# Editing a nanobody against an ABM domain-containing protein

The target was an ABM domain-containing protein from Gammaproteobacteria. Its site combined a helical surface, a neighbouring strand and the loop between them.

Target sequence: MIVIRIRLKVDQENKHALLTHLKTEVQKNKTLSGCLTYSLYQDVSESNTYLLYEEWDNLESFNLYKNSAEFQKIMIALSPLLAGPPDSVYYDSEIVGP

Starting nanobody (VHH, 126 residues): QVQLVESGGGLVQAGGSLRLSCAVSGRSFSINMMGWFRQAPGKEREFVATINWENGIILYADSVKGRFTISRDTAKNMVFLQMNSLKIEDTALYYCAVFAFIYDPARKVMRLLLYWGQGTQVTVSS

In silico complex, binder last:
């Protein structure tokens, strides 16, 4: 399972534009083949900090997404809005336990 | 580390053409996509064109579609922007951008990072 955690920081003036793009992308990407989770969270202690959380069932479905026009579009839209580079981390994960 | 080297900017008359080039170098990275952004004086940086490295899917800003062509040389890790039918409104500092996957061995994770070039000036005169 591919797990993706993206911490996003945005200046207050860009917050509305960021949320408009991400709300649209969250709704679209939840329906993509192999997408198990695609959710946006706000840090309750830092109102201009967001976490984008994704789970993909396998490397193949993640590779299709990362090479898709959908991925291109969101990266293009977010890049000028952020208060710094996104803190993105990609895991190749296995279930821990019996 | 990833390094970007841009070239090809200059002064050109309206209706003319320019070709921008960008080479990416470094070790232990893979390119997800490369592209071009631009920033005119007093304006925010805006998207121009991107190309996905693996499959070549291209996106253009509406303002440049039909006039600009992005292309890649995967063997040389280069991206190009052919700019035709240039307008005064195309005057800007043009930035190469790369979205690259980097392996972080300390955390044993893959990271997606955005690197920018220094920019190359394009000036279109009437």
């Amino acid at each position: 399972m591919i797990v993706i955690r993206i911490r996003l920081k945005v200046d207050q003036e860009n917050k509305h534009a960021l949320l408009t793009h991400l709300k649209t992308e969250v709704q679209k990407n939840k329906t993509l083949s192999g997408c198990l989770t695609y959710s946006l969270y706000q840090d309750v202690s830092e109102s201009n900090t967001y976490l984008l959380y994704e789970e993909w069932d396998n490397l193949e479905s993640f590779n299709l997404y990362k090479n898709s026009a959908e991925f291109q579009k969101i990266m293009i839209a977010l890049s000028p809005l952020l208060a710094g580079p996104p803190d993105s981390v990609y895991y190749d994960s296995e279930i821990v336990g019996p | 580390q990833v390094q970007l080297v841009e070239s090809g900017g200059g002064l050109v008359q309206a209706g003319g053409s320019l070709r921008l080039s960008c080479a990416v170098s470094g070790r232990s990275f893979s390119i997800n996509m490369m592209g071009w952004f631009r920033q005119a004086p007093g304006k925010e940086r805006e998207f121009v064109a991107t190309i996905n490295w693996e499959n070549g899917i291209i996106l253009y800003a509406d303002s440049v579609k039909g006039r600009f062509t992005i292309s890649r040389d995967t063997a040389k890790n280069m991206v190009f922007l052919q700019m035709n039918s240039l307008k005064i409104e195309d005057t800007a500092l043009y930035y190469c951008a790369v979205f690259a996957f980097i392996y972080d061995p300390a955390r044993k994770v893959m990271r997606l990072l955005l690197y920018w070039g220094q920019g190359t000036q394009v000036t279109v005169s009437s």

Numbering runs sequentially along each chain, not by an antibody scheme. All structures and binding outcomes were computed, and none were measured.

Initially, the binder's CDR1, CDR2 and framework met the target's helical stretch from K66 to I76, while CDR3 also reached the strand at S88 to Y91. Each step edited the parent sequence, meaning the best design so far, and was compared with it.

## S28D and I102E

S28D with I102E improved predicted binding, and both were kept. Neither CDR1 position 28 nor CDR3 position 102 touched the target steadily, before or after, and binder L112 lost its backbone hydrogen bond to target S88. Added negative charge may have helped, but the contacts did not explain the gain.

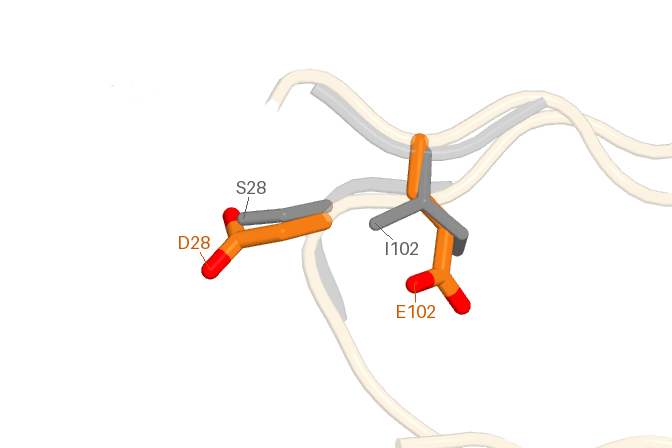
S28D and I102E, with old side chains gray and new ones orange; target residues, blue in other close-ups, are too distant to appear. In every panel, a dashed line is a polar contact in that particular model; the text follows the consensus of the predictions, so the two can differ.

## I51W and Y103D

The binder bearing I51W and Y103D was predicted to outperform the parent sequence and replaced it. CDR2 position 51 still only grazed target Q72, and CDR3 position 103 made no steady contact. Framework F37 and R45 gained packing against target P80, while binder N32 and N52 lost hydrogen bonds. Any benefit appeared indirect.

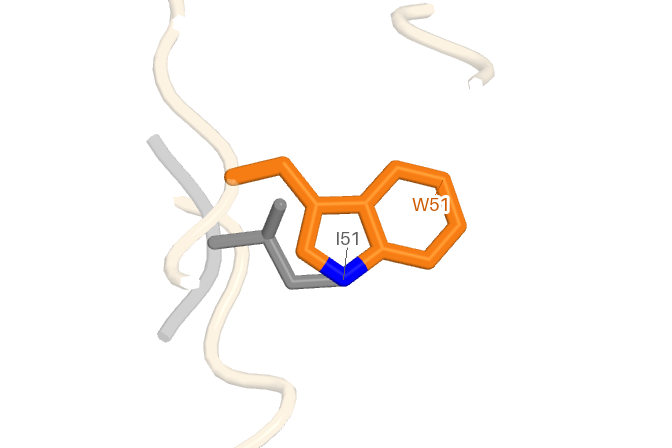
I51W, with no target residue close enough to draw.

## N32K and W51S

With N32K and W51S, predicted affinity fell sharply. In CDR1, a glancing contact with target K66 and M75 gave way to lysine lying against F71, while S51 drifted from Q72. A positive charge near target K66 may have been unfavorable, as may shrinking position 51.

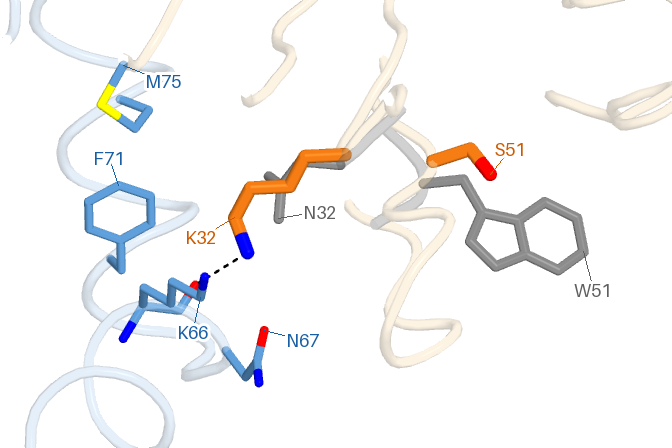
N32K and W51S, with target K66, N67, F71 and M75.

## V109D and L114Y

V109D with L114Y, both in CDR3, greatly weakened predicted binding. Aspartate retained valine's contact with target V89 but lost Y91, plausibly a poor fit for these hydrophobic neighbours. Tyrosine left target S79, kept P86, reached G84 and P85, and hydrogen-bonded to the G84 backbone. Binder L112 lost contact with target Y90.

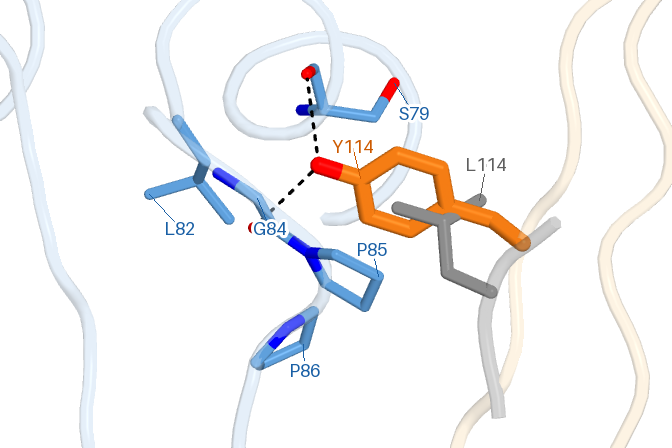
L114Y, with target S79, L82, G84, P85 and P86.

## E54D and I57K

The binder bearing the CDR2 edits E54D and I57K fell far below the parent sequence in the prediction. The shorter aspartate lost the salt bridge to target K66. Lysine gave up isoleucine's packing against A69 and Q72 and its backbone hydrogen bond to Q72. Either loss could have mattered.

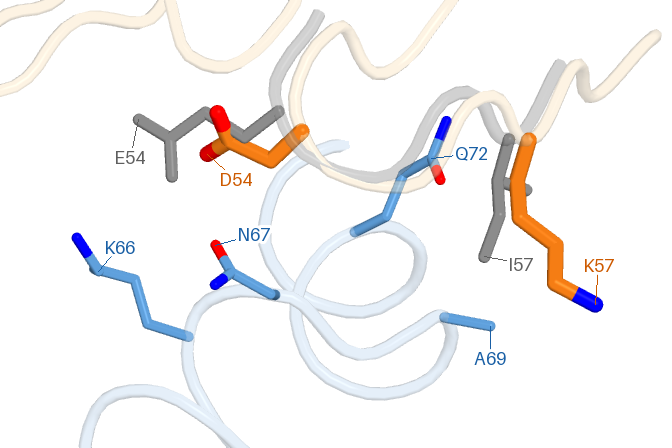
I57K and E54D, with target K66, N67, A69 and Q72.

## N52D and L114Y

With N52D and L114Y, modelled affinity dropped steeply. CDR2 position 52 loosened its contact with target Q72. Tyrosine kept S79 and P86 and added L82, P85 and a hydrogen bond to the G84 backbone, yet binder L112 again lost target Y90. The repetition suggested that the larger ring displaced nearby CDR3 packing.

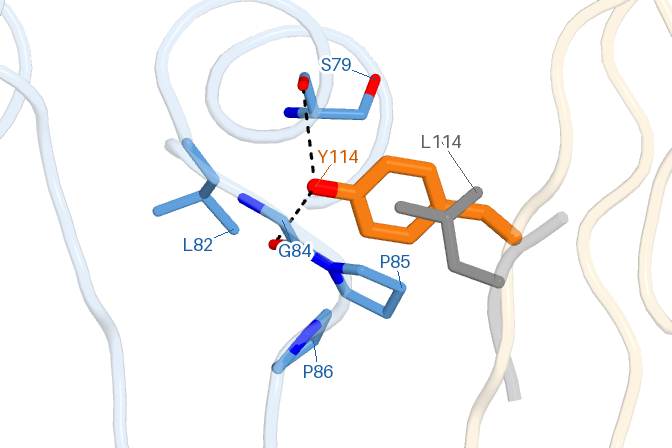
L114Y, with target S79, L82, G84, P85 and P86.

## W51I and F99W

W51I with F99W strengthened predicted binding, giving a new parent sequence. The restored I51 remained marginal to target Q72. In CDR3, tryptophan preserved phenylalanine's packing against M75 and S79 and added a hydrogen bond to S79, which an indole NH can donate and a phenyl ring cannot. Binder N32 and N52 regained hydrogen bonds to target K66 and N67, respectively.

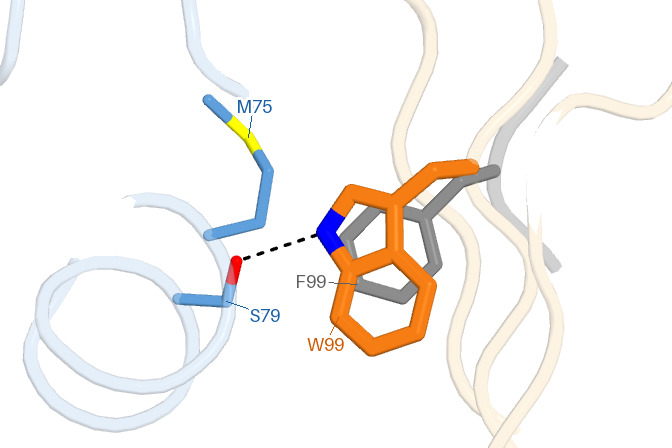
F99W, with target M75 and S79.

## N32Y and W99F

The binder bearing N32Y and W99F was predicted to underperform the parent sequence. Y32 kept the hydrogen bond to the target K66 backbone and spread across K66, F71, Q72 and M75, but binder M33 lost target F71 and binder N52 lost N67, suggesting crowding. F99 lacked the hydrogen bond to S79.

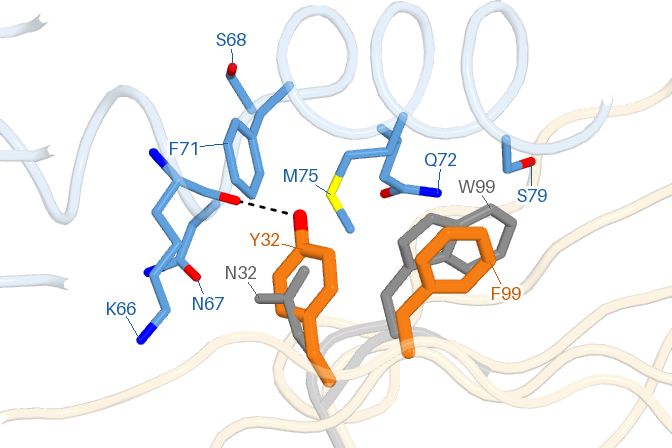
N32Y and W99F, with target K66, N67, S68, F71, Q72, M75 and S79.

## L59Y and L112F

With L59Y and L112F, predicted affinity fell. CDR2 position 59 stayed on target Q72 but traded hydrophobic I76 for K73. In CDR3, F112 still met F71, M75 and Y90 but lost the backbone hydrogen bond to S88. The rings may have fitted less well than the leucines.

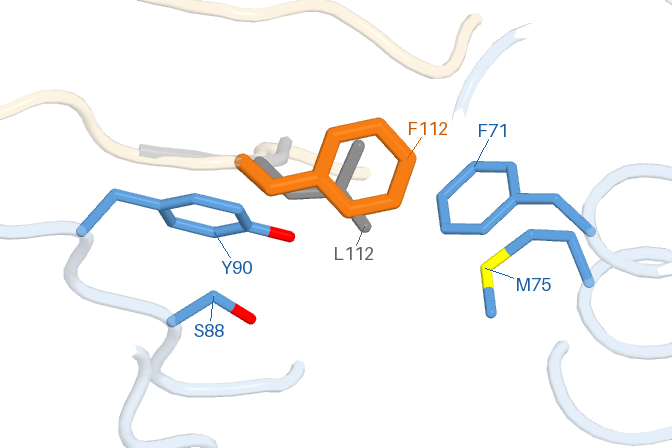
L112F, with target F71, M75, S88 and Y90.

## T50I and V109L

T50I with V109L had little effect on predicted binding, and neither was kept. In CDR2, I50 replaced threonine's hydrogen bond to target Q72 with packing and retained I76. L109, like valine, rested on V89 and Y91. Both positions appeared to tolerate aliphatic replacements.

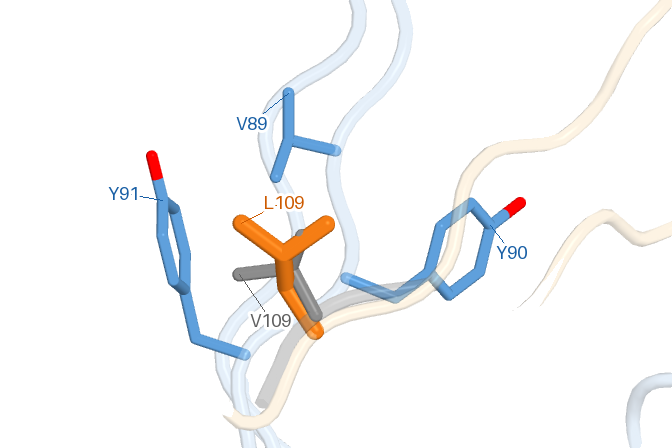
V109L, with target V89, Y90 and Y91.

## M33K and L114T

The binder bearing M33K and L114T was predicted to trail the parent sequence badly. In CDR1, lysine kept target F71 and Q72 and hydrogen-bonded to the K66 backbone, but lost M75. Threonine lost S79 and only brushed P86, and framework W116 lost target P80. Both edits probably cost hydrophobic packing.

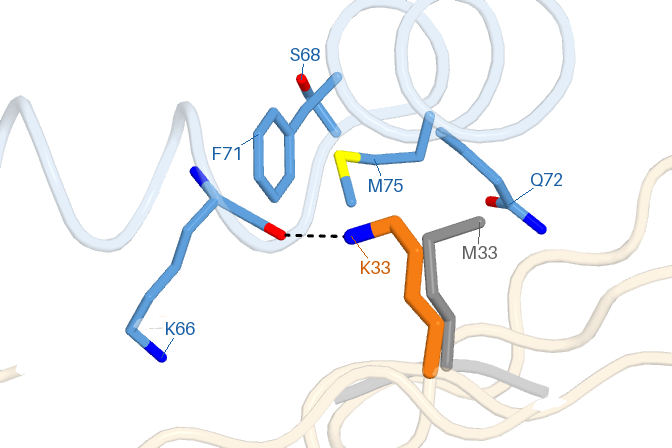
M33K, with target K66, S68, F71, Q72 and M75.

## L59N and M110N

With L59N and M110N, computed affinity declined. N59 held target I76 but lost Q72. CDR3 position 110 kept its backbone hydrogen bond to the Y90 backbone but no longer packed against F62 or Y90. Short, polar asparagine presumably covered these surfaces poorly.

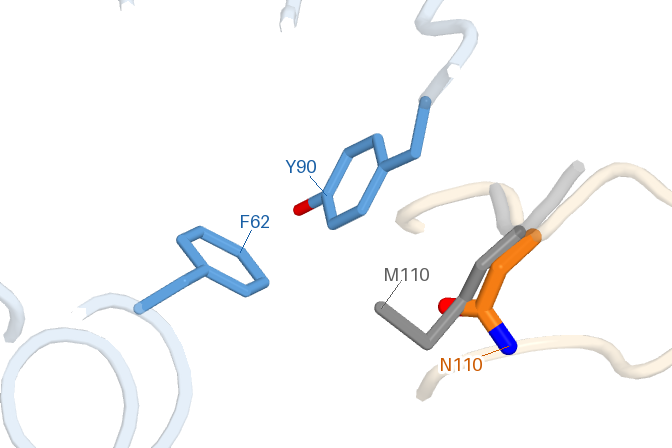
M110N, with target F62 and Y90.

## W99F and E102V

W99F with E102V markedly weakened predicted binding. F99 retained target M75 but lost S79 entirely, and binder W116 lost target P80. Position 102 still made no steady contact, so any cost of removing its charge was unexplained by the contacts.

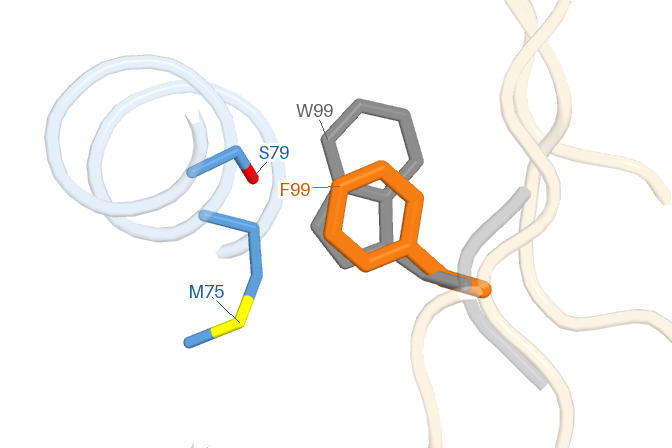
W99F, with target M75 and S79.

## I51L and E54L

The binder bearing I51L and E54L performed like the parent sequence in the prediction and was not adopted. Position 51 stayed peripheral to target Q72. L54 still lay against N67 without glutamate's hydrogen bond, suggesting that this bond was dispensable.

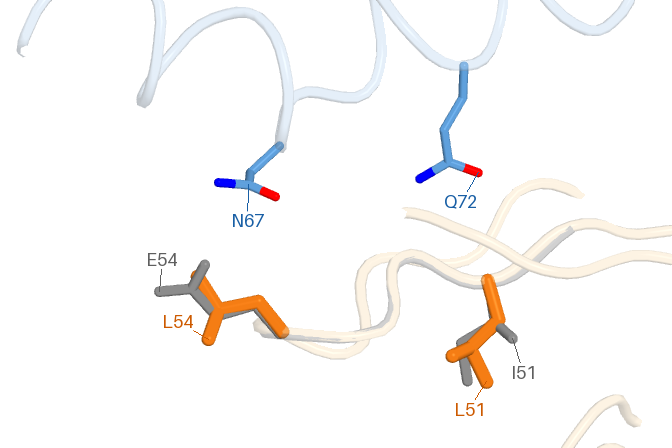
E54L and I51L, with target N67 and Q72.

## W99F and L114A

With W99F and L114A, predicted affinity fell a long way. F99 again held only target M75, while alanine reached neither S79 nor P86. Binder W116 also lost target P80. Shrinking both side chains probably left this end of the site underfilled.

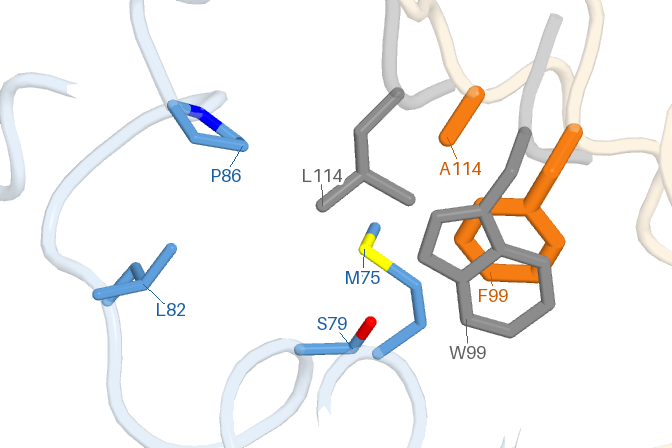
W99F and L114A, with target M75, S79, L82 and P86.

## N52L and K108Y

N52L with K108Y left predicted binding about the same, and the parent sequence stood. Leucine lost the hydrogen bond to target N67 but packed against N67, S68 and Q72, perhaps in compensation. CDR3 position 108 went from no steady contact to skimming Y90 and D92.

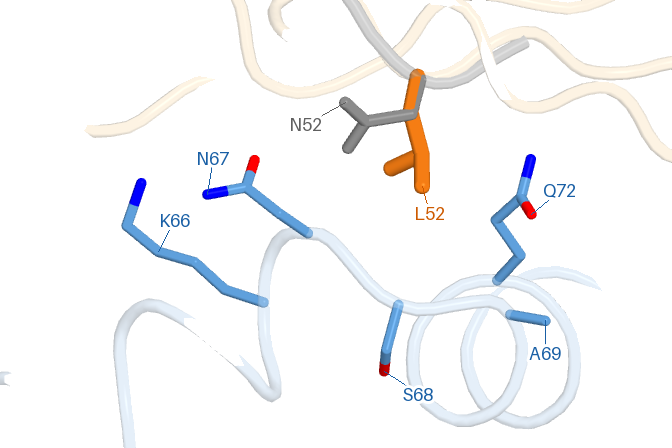
N52L, with target K66, N67, S68, A69 and Q72.

## N32F and E54Q

The binder bearing N32F and E54Q was predicted to fall short of the parent sequence. F32 exchanged the hydrogen bond to the target K66 backbone for packing against K66 and F71, while Q54 scarcely reached N67. As with N32Y, binder M33 and N52 lost target F71 and N67, respectively, again suggesting crowding.

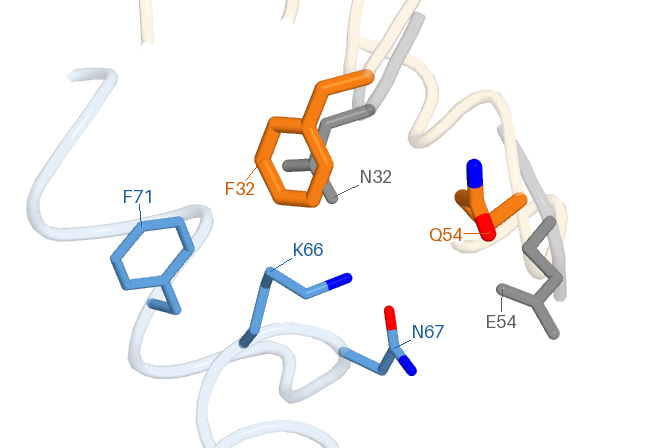
N32F and E54Q, with target K66, N67 and F71.

## I57L and R111N

With I57L and R111N, predicted affinity held, and neither edit was retained. Leucine preserved the backbone hydrogen bond to target Q72 and added contact with S68 and A69. CDR3 position 111 touched the strand only lightly with either side chain.

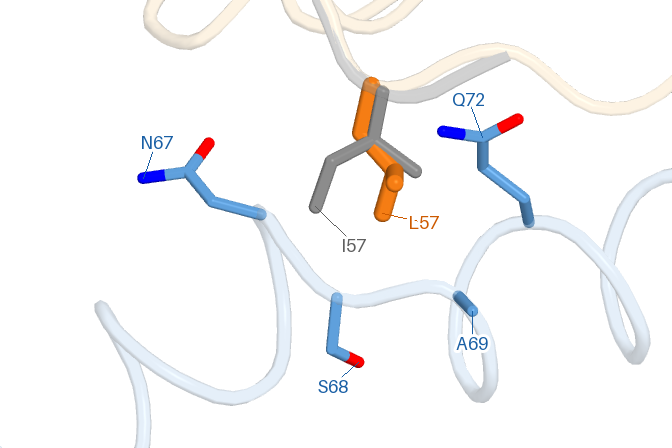
I57L, with target N67, S68, A69 and Q72.

## The final design

The best design carried S28D, F99W, I102E and Y103D. It was predicted to bind far better than the starting nanobody, with a confidently modelled interface.

Final sequence: QVQLVESGGGLVQAGGSLRLSCAVSGRDFSINMMGWFRQAPGKEREFVATINWENGIILYADSVKGRFTISRDTAKNMVFLQMNSLKIEDTALYYCAVWAFEDDPARKVMRLLLYWGQGTQVTVSS

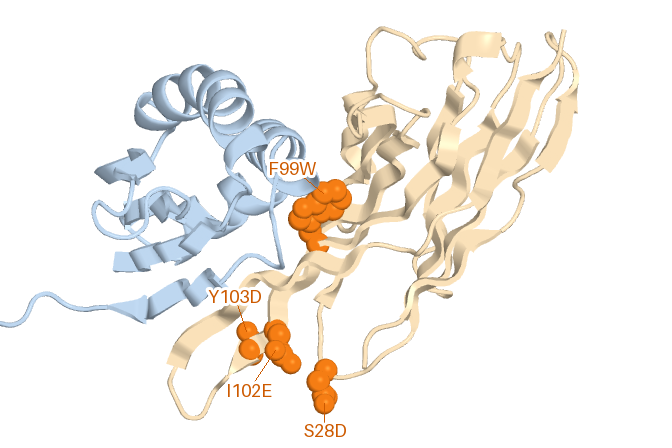
The final complex, with the target pale blue, the binder pale orange and side chains differing from the start as orange spheres.

## What the predictions favored

Because edits came in pairs, preferences at individual positions remained inferences. The predictions favored hydrophobic coverage by well-sized side chains. Binder W99 lay against target M75 and hydrogen-bonded to S79, and L114 covered S79 and P86. Every design returning position 99 to phenylalanine, or giving 114 tyrosine, threonine or alanine, fared worse.

Binder M33, F101, M110 and L112 together covered target F62, F71, M75 and Y90, with the backbones of M110 and L112 hydrogen-bonded to the strand. Binder F47 and L59 met target I76, and framework F37, R45 and W116 met P80. Position 109 suited valine or leucine against target V89 and Y91.

Near target K66, the predictions favored a small, polar N32 over lysine or aromatic rings. Aliphatic replacements were tolerated at binder positions 50, 51, 52, 54 and 57, and acidic residues at 28, 102 and 103 accompanied gains without steady contacts. Changes to avoid, judging by the poorer pairs, included charges at 33, 57 or 109, asparagine at 59 or 110, and aromatic rings at 59 or 112. Additional contacts alone did not ensure better predicted binding.